The surface this minibinder covers on DrrA, the daunorubicin/doxorubicin resistance ATP-binding protein from Eubacteriales, is a set of largely hydrophobic beta strands bordered by helices and polar loops. The 81-residue binder pairs its fourth and fifth strands with them and lays its helix alongside. All structures and binding effects here are computed from models, not measured.

Target sequence: MVKSNKEIRVSELCDETASLYRNPADWHKLCEQFGIGDKENTPVKGLSGGERQRLFIVLALIPQPDLVFLDELTTGLDAKARRGVWKTLKSLKEQGLTIFLTSHFMDEVEALCDEICILKKGTPVFRGTVEQAKQQCGCEHFEDAYLQLSDEEVDA

Starting binder: MELFEAEFASEKAARRMAKILRAVYGPDVVVEQRGNVLEIEHDFPAPAIIVDYPYKPKDRPGYDPDIPPGISVVPKKKRRQ

Computed backbone of the complex, before any changes:
Amino acid sequence: MVKSNKEIRVSELCDETASLYRNPADWHKLCEQFGIGDKENTPVKGLSGGERQRLFIVLALIPQPDLVFLDELTTGLDAKARRGVWKTLKSLKEQGLTIFLTSHFMDEVEALCDEICILKKGTPVFRGTVEQAKQQCGCEHFEDAYLQLSDEEVDA
Amino acid sequence: MELFEAEFASEKAARRMAKILRAVYGPDVVVEQRGNVLEIEHDFPAPAIIVDYPYKPKDRPGYDPDIPPGISVVPKKKRRQ
């Protein structure tokens, strides 16, 4: 590596990552889609936590993967940034990307998830769709179904 | 059955995802860890599989408040052409 990690700029890291693949995604477009297009000349160390999170998503998408793991993807983002990420992920999903996502935001799960697994202290308590969870619990709203399924004090 | 290699930002992040995968899939997934890399044998369907976690992040397996939320990619590289 020619530059130290603390001084590498967004554009330099994206270019270096793209150089590893024969058909990289257009990372300039991805940066714009994830709301960091104005940060291309900024050192990575100088990004906010939310901006750094979005940069890592962009880097993950440069290889045009078949599968991506996203662990608490939008934690720390404001509402506008979260919805922007959702729109881009929905588009990528429609293009065939498989996304394994962890989240504790019920609106995010409803917006993005085709199938869900609800864990309670590391143990699966539900597997299926958002609609199936609502039907099983007799709930009109997914958040209520989630709370019922994940509440350790609830008896059958 | 598909073999994936996923690289994480740190060994702790990889260990956390391994615990999550084993919790979600149980005996249906094989996960081996080498440092910050997981080798995962599983037949992930298309479209996406999306997993929800408990509301309180500190109840997640491998939770560490000093580790930022993780992002890992499985590039379109074929295991052993």

Each round makes substitutions in the parent, the best design so far, which stays in place unless a variant outranks it.

## Round 1: I40W

Binder I40, on strand 3, rests against target F69. Tryptophan here is predicted to be deleterious. The variant cannot be placed reliably, so contacts offer no explanation, though excess bulk is plausible.

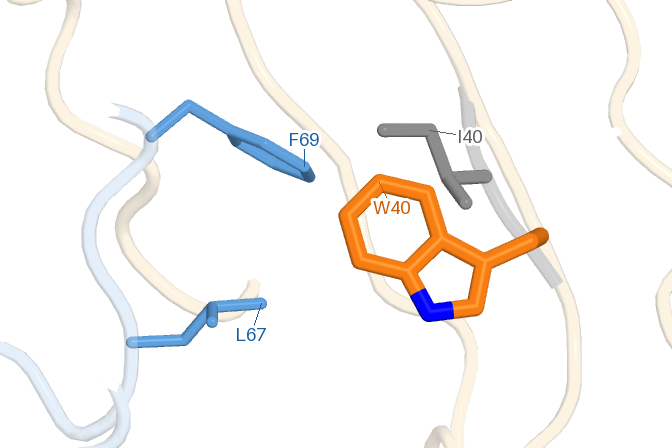
I40W near target L67 and F69, with the old side chain gray, the new one orange and target residues blue. Each close-up shows one of several predicted models, with close polar atoms joined by dashes; a bond that most other predictions lack is treated as absent in the text.

## Round 2: P75R

On binder strand 5, P75 only grazes target P63 and P65. The substitution is computed to be favorable and is carried forward. Arginine reaches target Y21, and removing proline may also suit the strand's backbone.

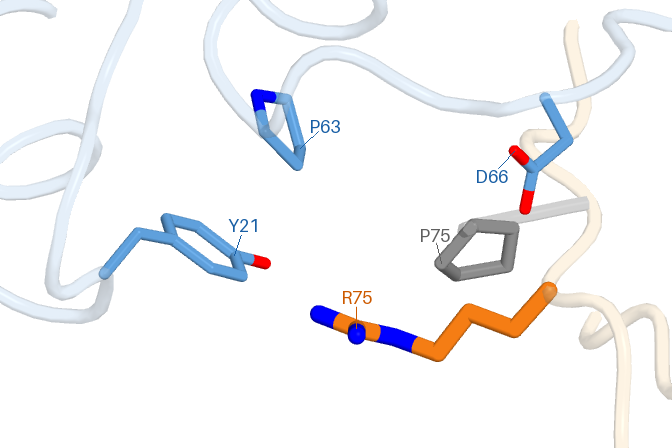
P75R near target Y21, P63 and D66, with the old binder overlaid on the new pose.

## Round 3: D52V + V74A

Binder D52, on strand 4, skims target S103, C117 and L119, while V74 on strand 5 contacts target L67 and F69. The pair is predicted to strengthen binding, and both join the parent.

V52 nestles against target F100, T102 and L119 and forms backbone hydrogen bonds with L101 and S103. A74 gives up target F69 but pairs with the backbone of D66 and L67. Replacing a charge with a strand-favoring hydrophobe probably helps, although neither substitution is tested alone.

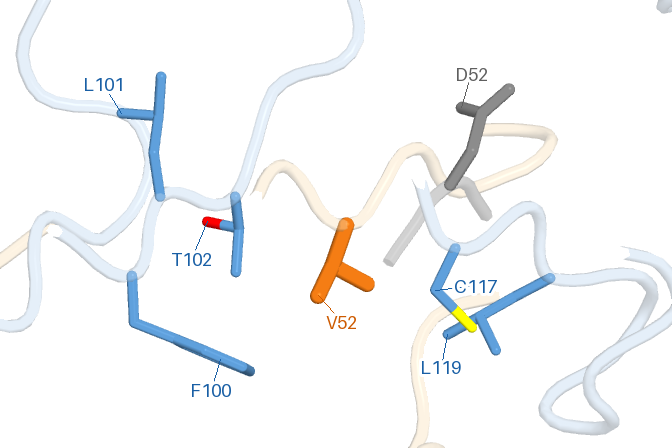
D52V near target F100, T102 and L119, with the old binder overlaid on the new pose.

## Round 4: V52N + P69Y

Binder V52 sits among target F100, T102 and L119, and the binder's loop residue P69 touches target E72. This combination is computed to be unfavorable. N52 retains only target L119 and loses the backbone pairing, while Y69 just brushes target D71. A polar side chain again seems ill suited to position 52, though the loop change may contribute.

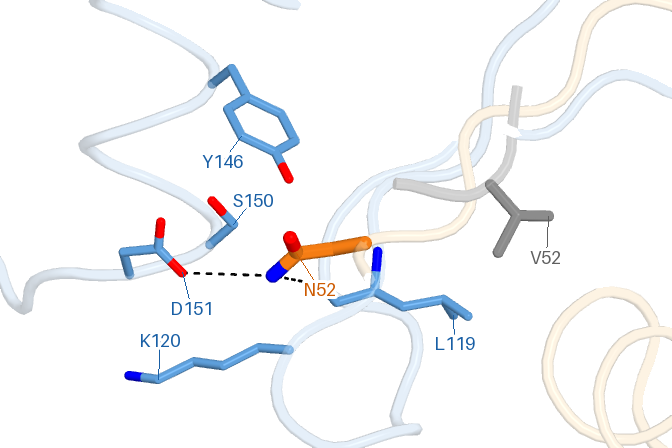
V52N near target L119, K120 and Y146, with the old binder overlaid on the new pose.

## Round 5: F4K + V51M

Binder F4, on strand 1, contacts target L67, and V51 on strand 4 contacts target L101 and C113. The changes are predicted to be neutral, so the parent stays. K4 still meets target L67, and M51 extends to target S103, E108, V109 and L112. Methionine's flexibility, or a backbone bond lost between binder Y55 and target L119, may offset the wider reach.

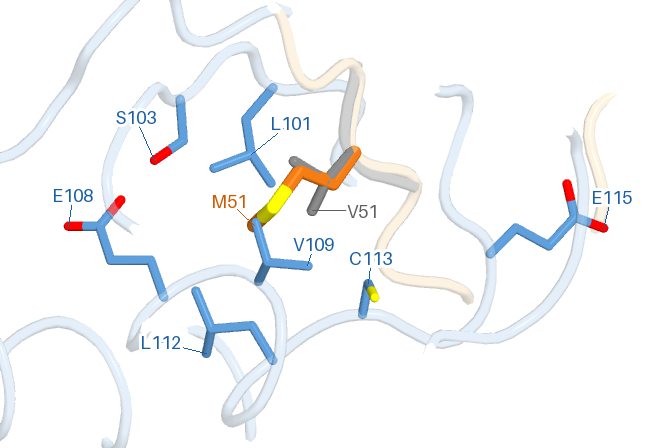
V51M among target L101, V109, L112 and C113.

## Round 6: F8I + Y55F

Both positions lie in binder loops: F8 leans on target F69, while Y55 touches target Y146 and pairs with the backbone of L119. Predicted binding is essentially unchanged, and neither substitution is kept. I8 has no consistent partner, and F55 shifts to target E72, T102 and the S103 backbone, so gains and losses may cancel.

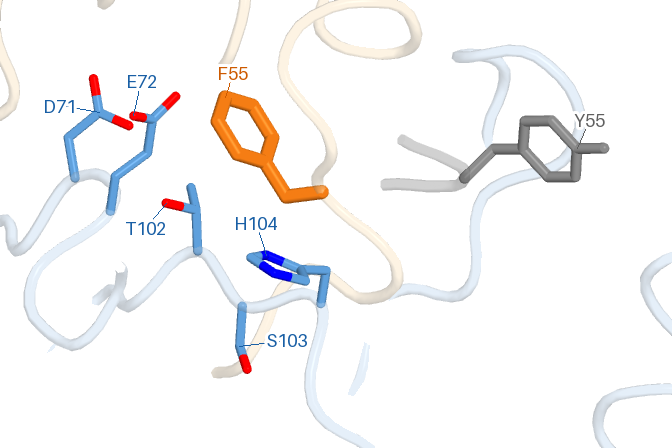
Y55F near target E72, T102 and S103, with the old binder overlaid on the new pose.

## Round 7: Y53L + P54Y

On binder strand 4, Y53 contacts target S103 through M106, V109, I116 and Y146, whereas P54 touches only target S103. Together the substitutions are predicted to be beneficial, and they enter the parent.

L53 keeps most of that pocket and adds target F142. Y54 hydrogen-bonds to target E72 and T102, lies against H104 and L119, and pairs with the S103 backbone. Tyrosine supplies a ring, a hydroxyl and the backbone NH that proline lacks, a likely advantage, though leucine may share the credit.

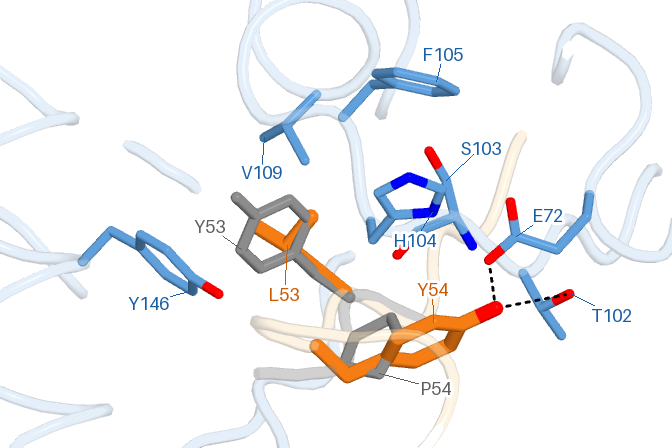
Y53L + P54Y among target E72, T102, S103, H104 and Y146.

## Round 8: D59N + R75M

The binder's loop residue D59 contacts target K121 and the G122 backbone, and binder R75 now hydrogen-bonds to the backbone of target P63. The pair is predicted to weaken binding. N59 loses its hold, and M75 trades the hydrogen bond for contact with target P65. Aspartate's attraction to the nearby lysine may matter, as may arginine's ability to donate hydrogen bonds.

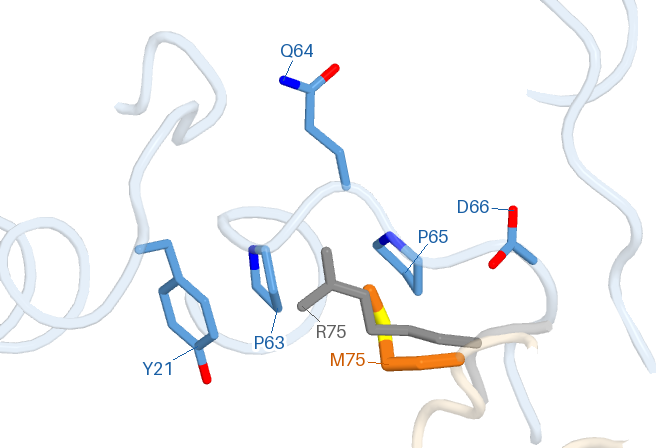
R75M near target Y21, P63 and P65.

## Round 9: V24A + Y54P

V24 in the binder's helix touches target C117, while binder Y54 bonds to target E72, T102 and S103. The result is computed to be unfavorable. Alanine no longer reaches C117, and proline touches target S103 and H104 without any of tyrosine's hydrogen bonds. This supports a role for Y54, although the helix substitution clouds the comparison.

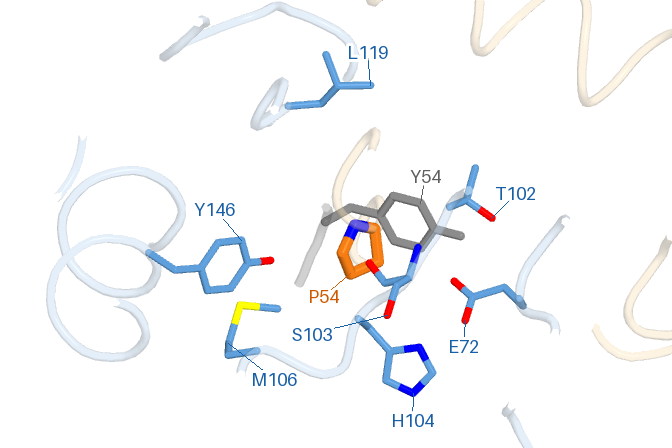
Y54P beside target E72, T102, S103 and H104.

## Round 10: I50P + A74V

Binder I50, on strand 4, contacts target F100 and pairs with the backbone of I99 and L101. Binder A74 pairs with target D66 and L67. This variant is predicted to be strongly deleterious. V74 regains target F69, but P50 loses the bond to target I99, and neighboring binder I49 loses its bond to target E115. Proline interrupting the strand pairing is the likeliest cause.

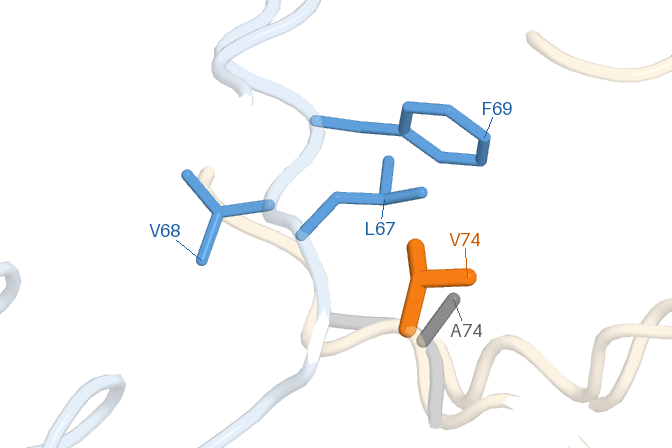
A74V beside target L67, V68 and F69.

## Round 11: F8Y + Y55R

Binder F8 rests on target F69, and the backbone of binder Y55 bonds to target Y146. The computed effect is neutral, leaving the parent as it is. R55 keeps that bond and adds one to target S150, while Y8 hardly reaches target F69. Looser hydrophobic packing may balance the polar gain.

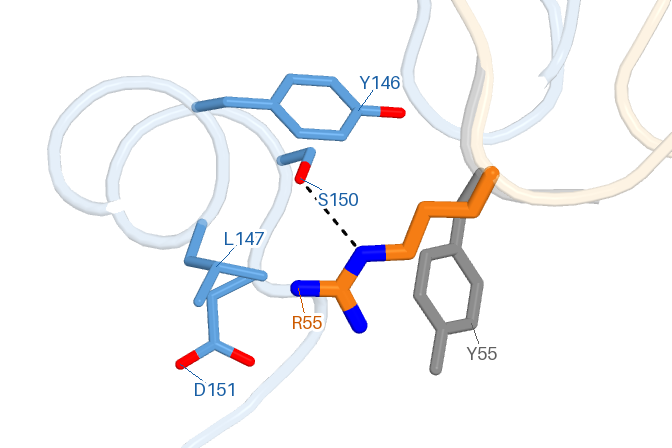
Y55R near target Y146, S150 and D151.

## Round 12: A48R + L53M

Binder A48, at the start of strand 4, pairs with the backbone of target L97 and I99. Binder L53 occupies the pocket around target M106, V109 and F142. These substitutions are predicted to weaken binding. R48 forms a salt bridge with target E115 but drops the L97 bond, and M53 loses target H104. The new charge pair apparently cannot make up for the disturbed fit.

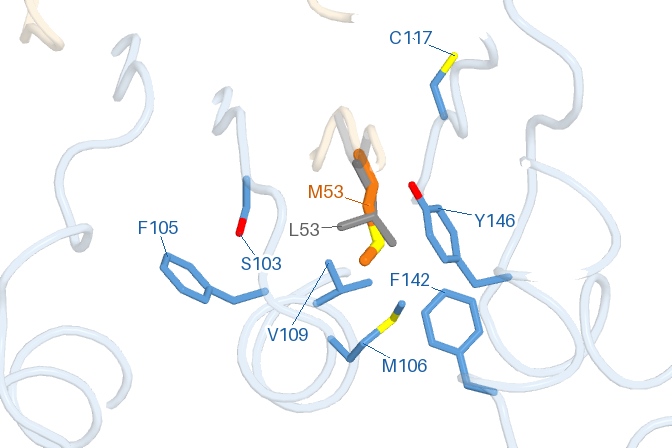
L53M among target M106, V109, F142 and Y146.

## Round 13: P61S

P61, in the binder loop after strand 4, lies against target L119 and G122. Serine is computed to be unfavorable. It makes no lasting contact, and binder Y54 loses its hydrogen bond to target T102. Proline probably provides both a nonpolar surface and the stiffness that positions this loop.

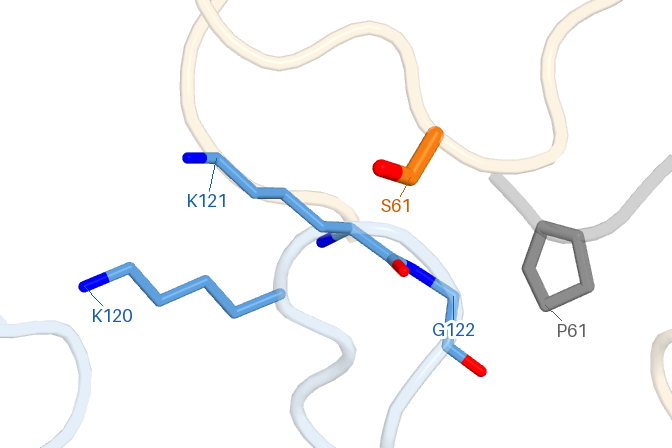
P61S near target K120, K121 and G122, with the old binder overlaid on the new pose.

## Round 14: A48R + D59P

Binder A48 pairs with target L97 and I99, while binder D59 holds target K121 and G122. The combination is predicted to weaken binding greatly. R48 again swaps the L97 bond for a salt bridge to target E115, P59 disengages, and binder Y54 loses its T102 hydrogen bond and L119 contact on the target. Those Y54 losses also accompany D59N, suggesting that the loop supports the strand, though neither round isolates position 59.

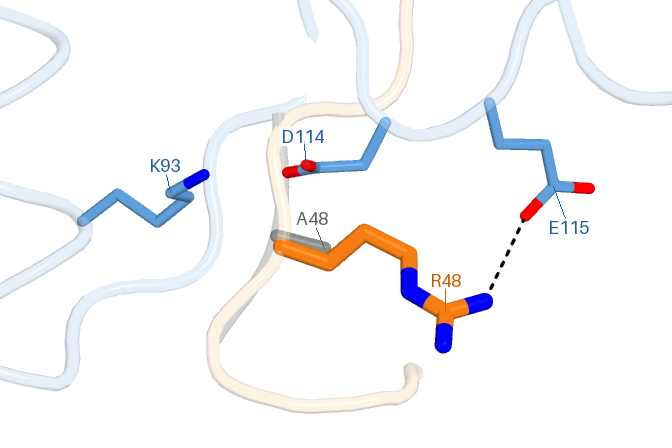
A48R near target K93, D114 and E115.

## Round 15: V52W

Binder V52 fits against target F100, T102 and L119. Tryptophan is predicted to be deleterious. The backbone pairing survives, but the ring lies on target F69 and F100, while binder A6 loses the former and binder M17 and I20 lose the latter. The large side chain seems to displace the binder's own contacts.

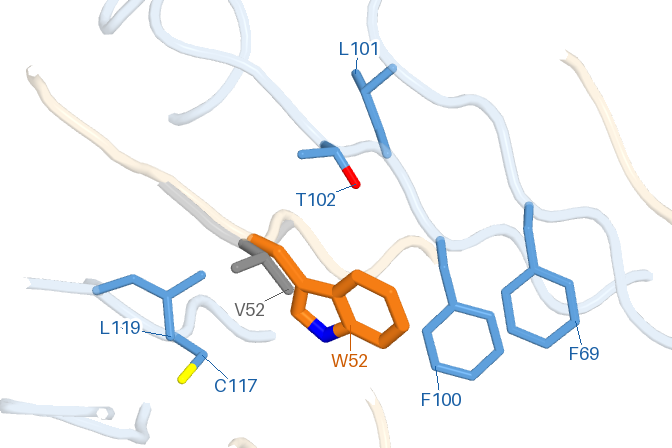
V52W among target F69, F100, T102 and L119.

## Round 16: P47Q

Binder P47, in the loop before strand 4, touches target K93 and G96. Glutamine is predicted to be neutral and is not kept. It preserves both contacts and adds hydrogen bonds to target T98 and the backbone of K93 and E94. These may merely replace bonds to water, or repay the loss of proline's rigidity.

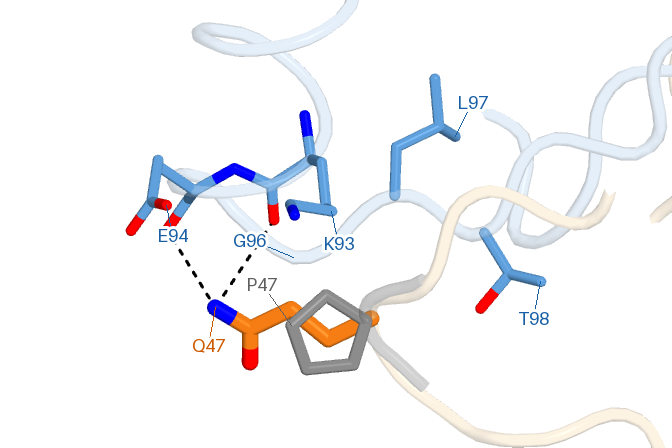
P47Q near target K93, E94, G96 and T98.

## What DrrA wants from a binder

The best design is the parent established in round 7, carrying D52V + Y53L + P54Y + V74A + P75R. It is predicted to bind far better than the start, with a confidently modelled interface.

Final binder: MELFEAEFASEKAARRMAKILRAVYGPDVVVEQRGNVLEIEHDFPAPAIIVVLYYKPKDRPGYDPDIPPGISVARKKKRRQ

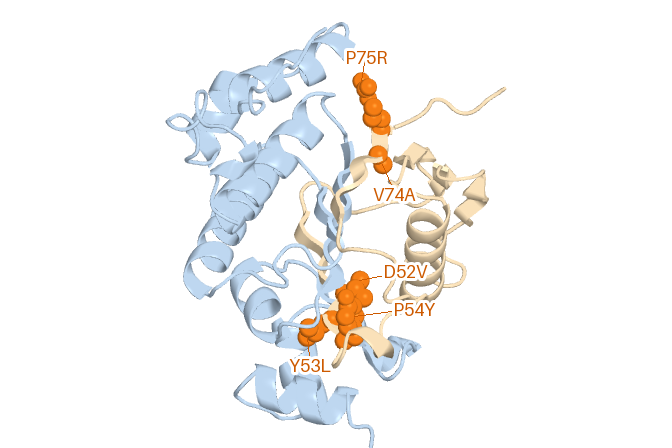
The final complex, with the target pale blue, the binder pale orange and side chains that differ from the start as orange spheres.

The predictions favor a binder whose strand 4, positions 48 to 54, pairs with target backbone on both sides. Position 52 does best with a compact hydrophobe against target F100, T102 and L119. The preferred neighbors are leucine at 53, facing target V109, I116 and F142, and tyrosine at 54, reaching target E72 and T102.

Around that strand, the models favor keeping binder I40 against target F69, and D59 and P61 against the target's L119 to G122 stretch. Strand 5 supplies further backbone pairing, with arginine preferred at 75. The substitutions tried at binder positions 4, 8, 47, 51 and 55, mostly in pairs, bring no net gain.

The predictions argue against polar residues at 52, tryptophan at 40 or 52, and proline within the pairing strands, even though proline suits loop position 61. An added salt bridge or hydrogen bond is not expected to be enough when backbone pairing or hydrophobic packing is lost along the way.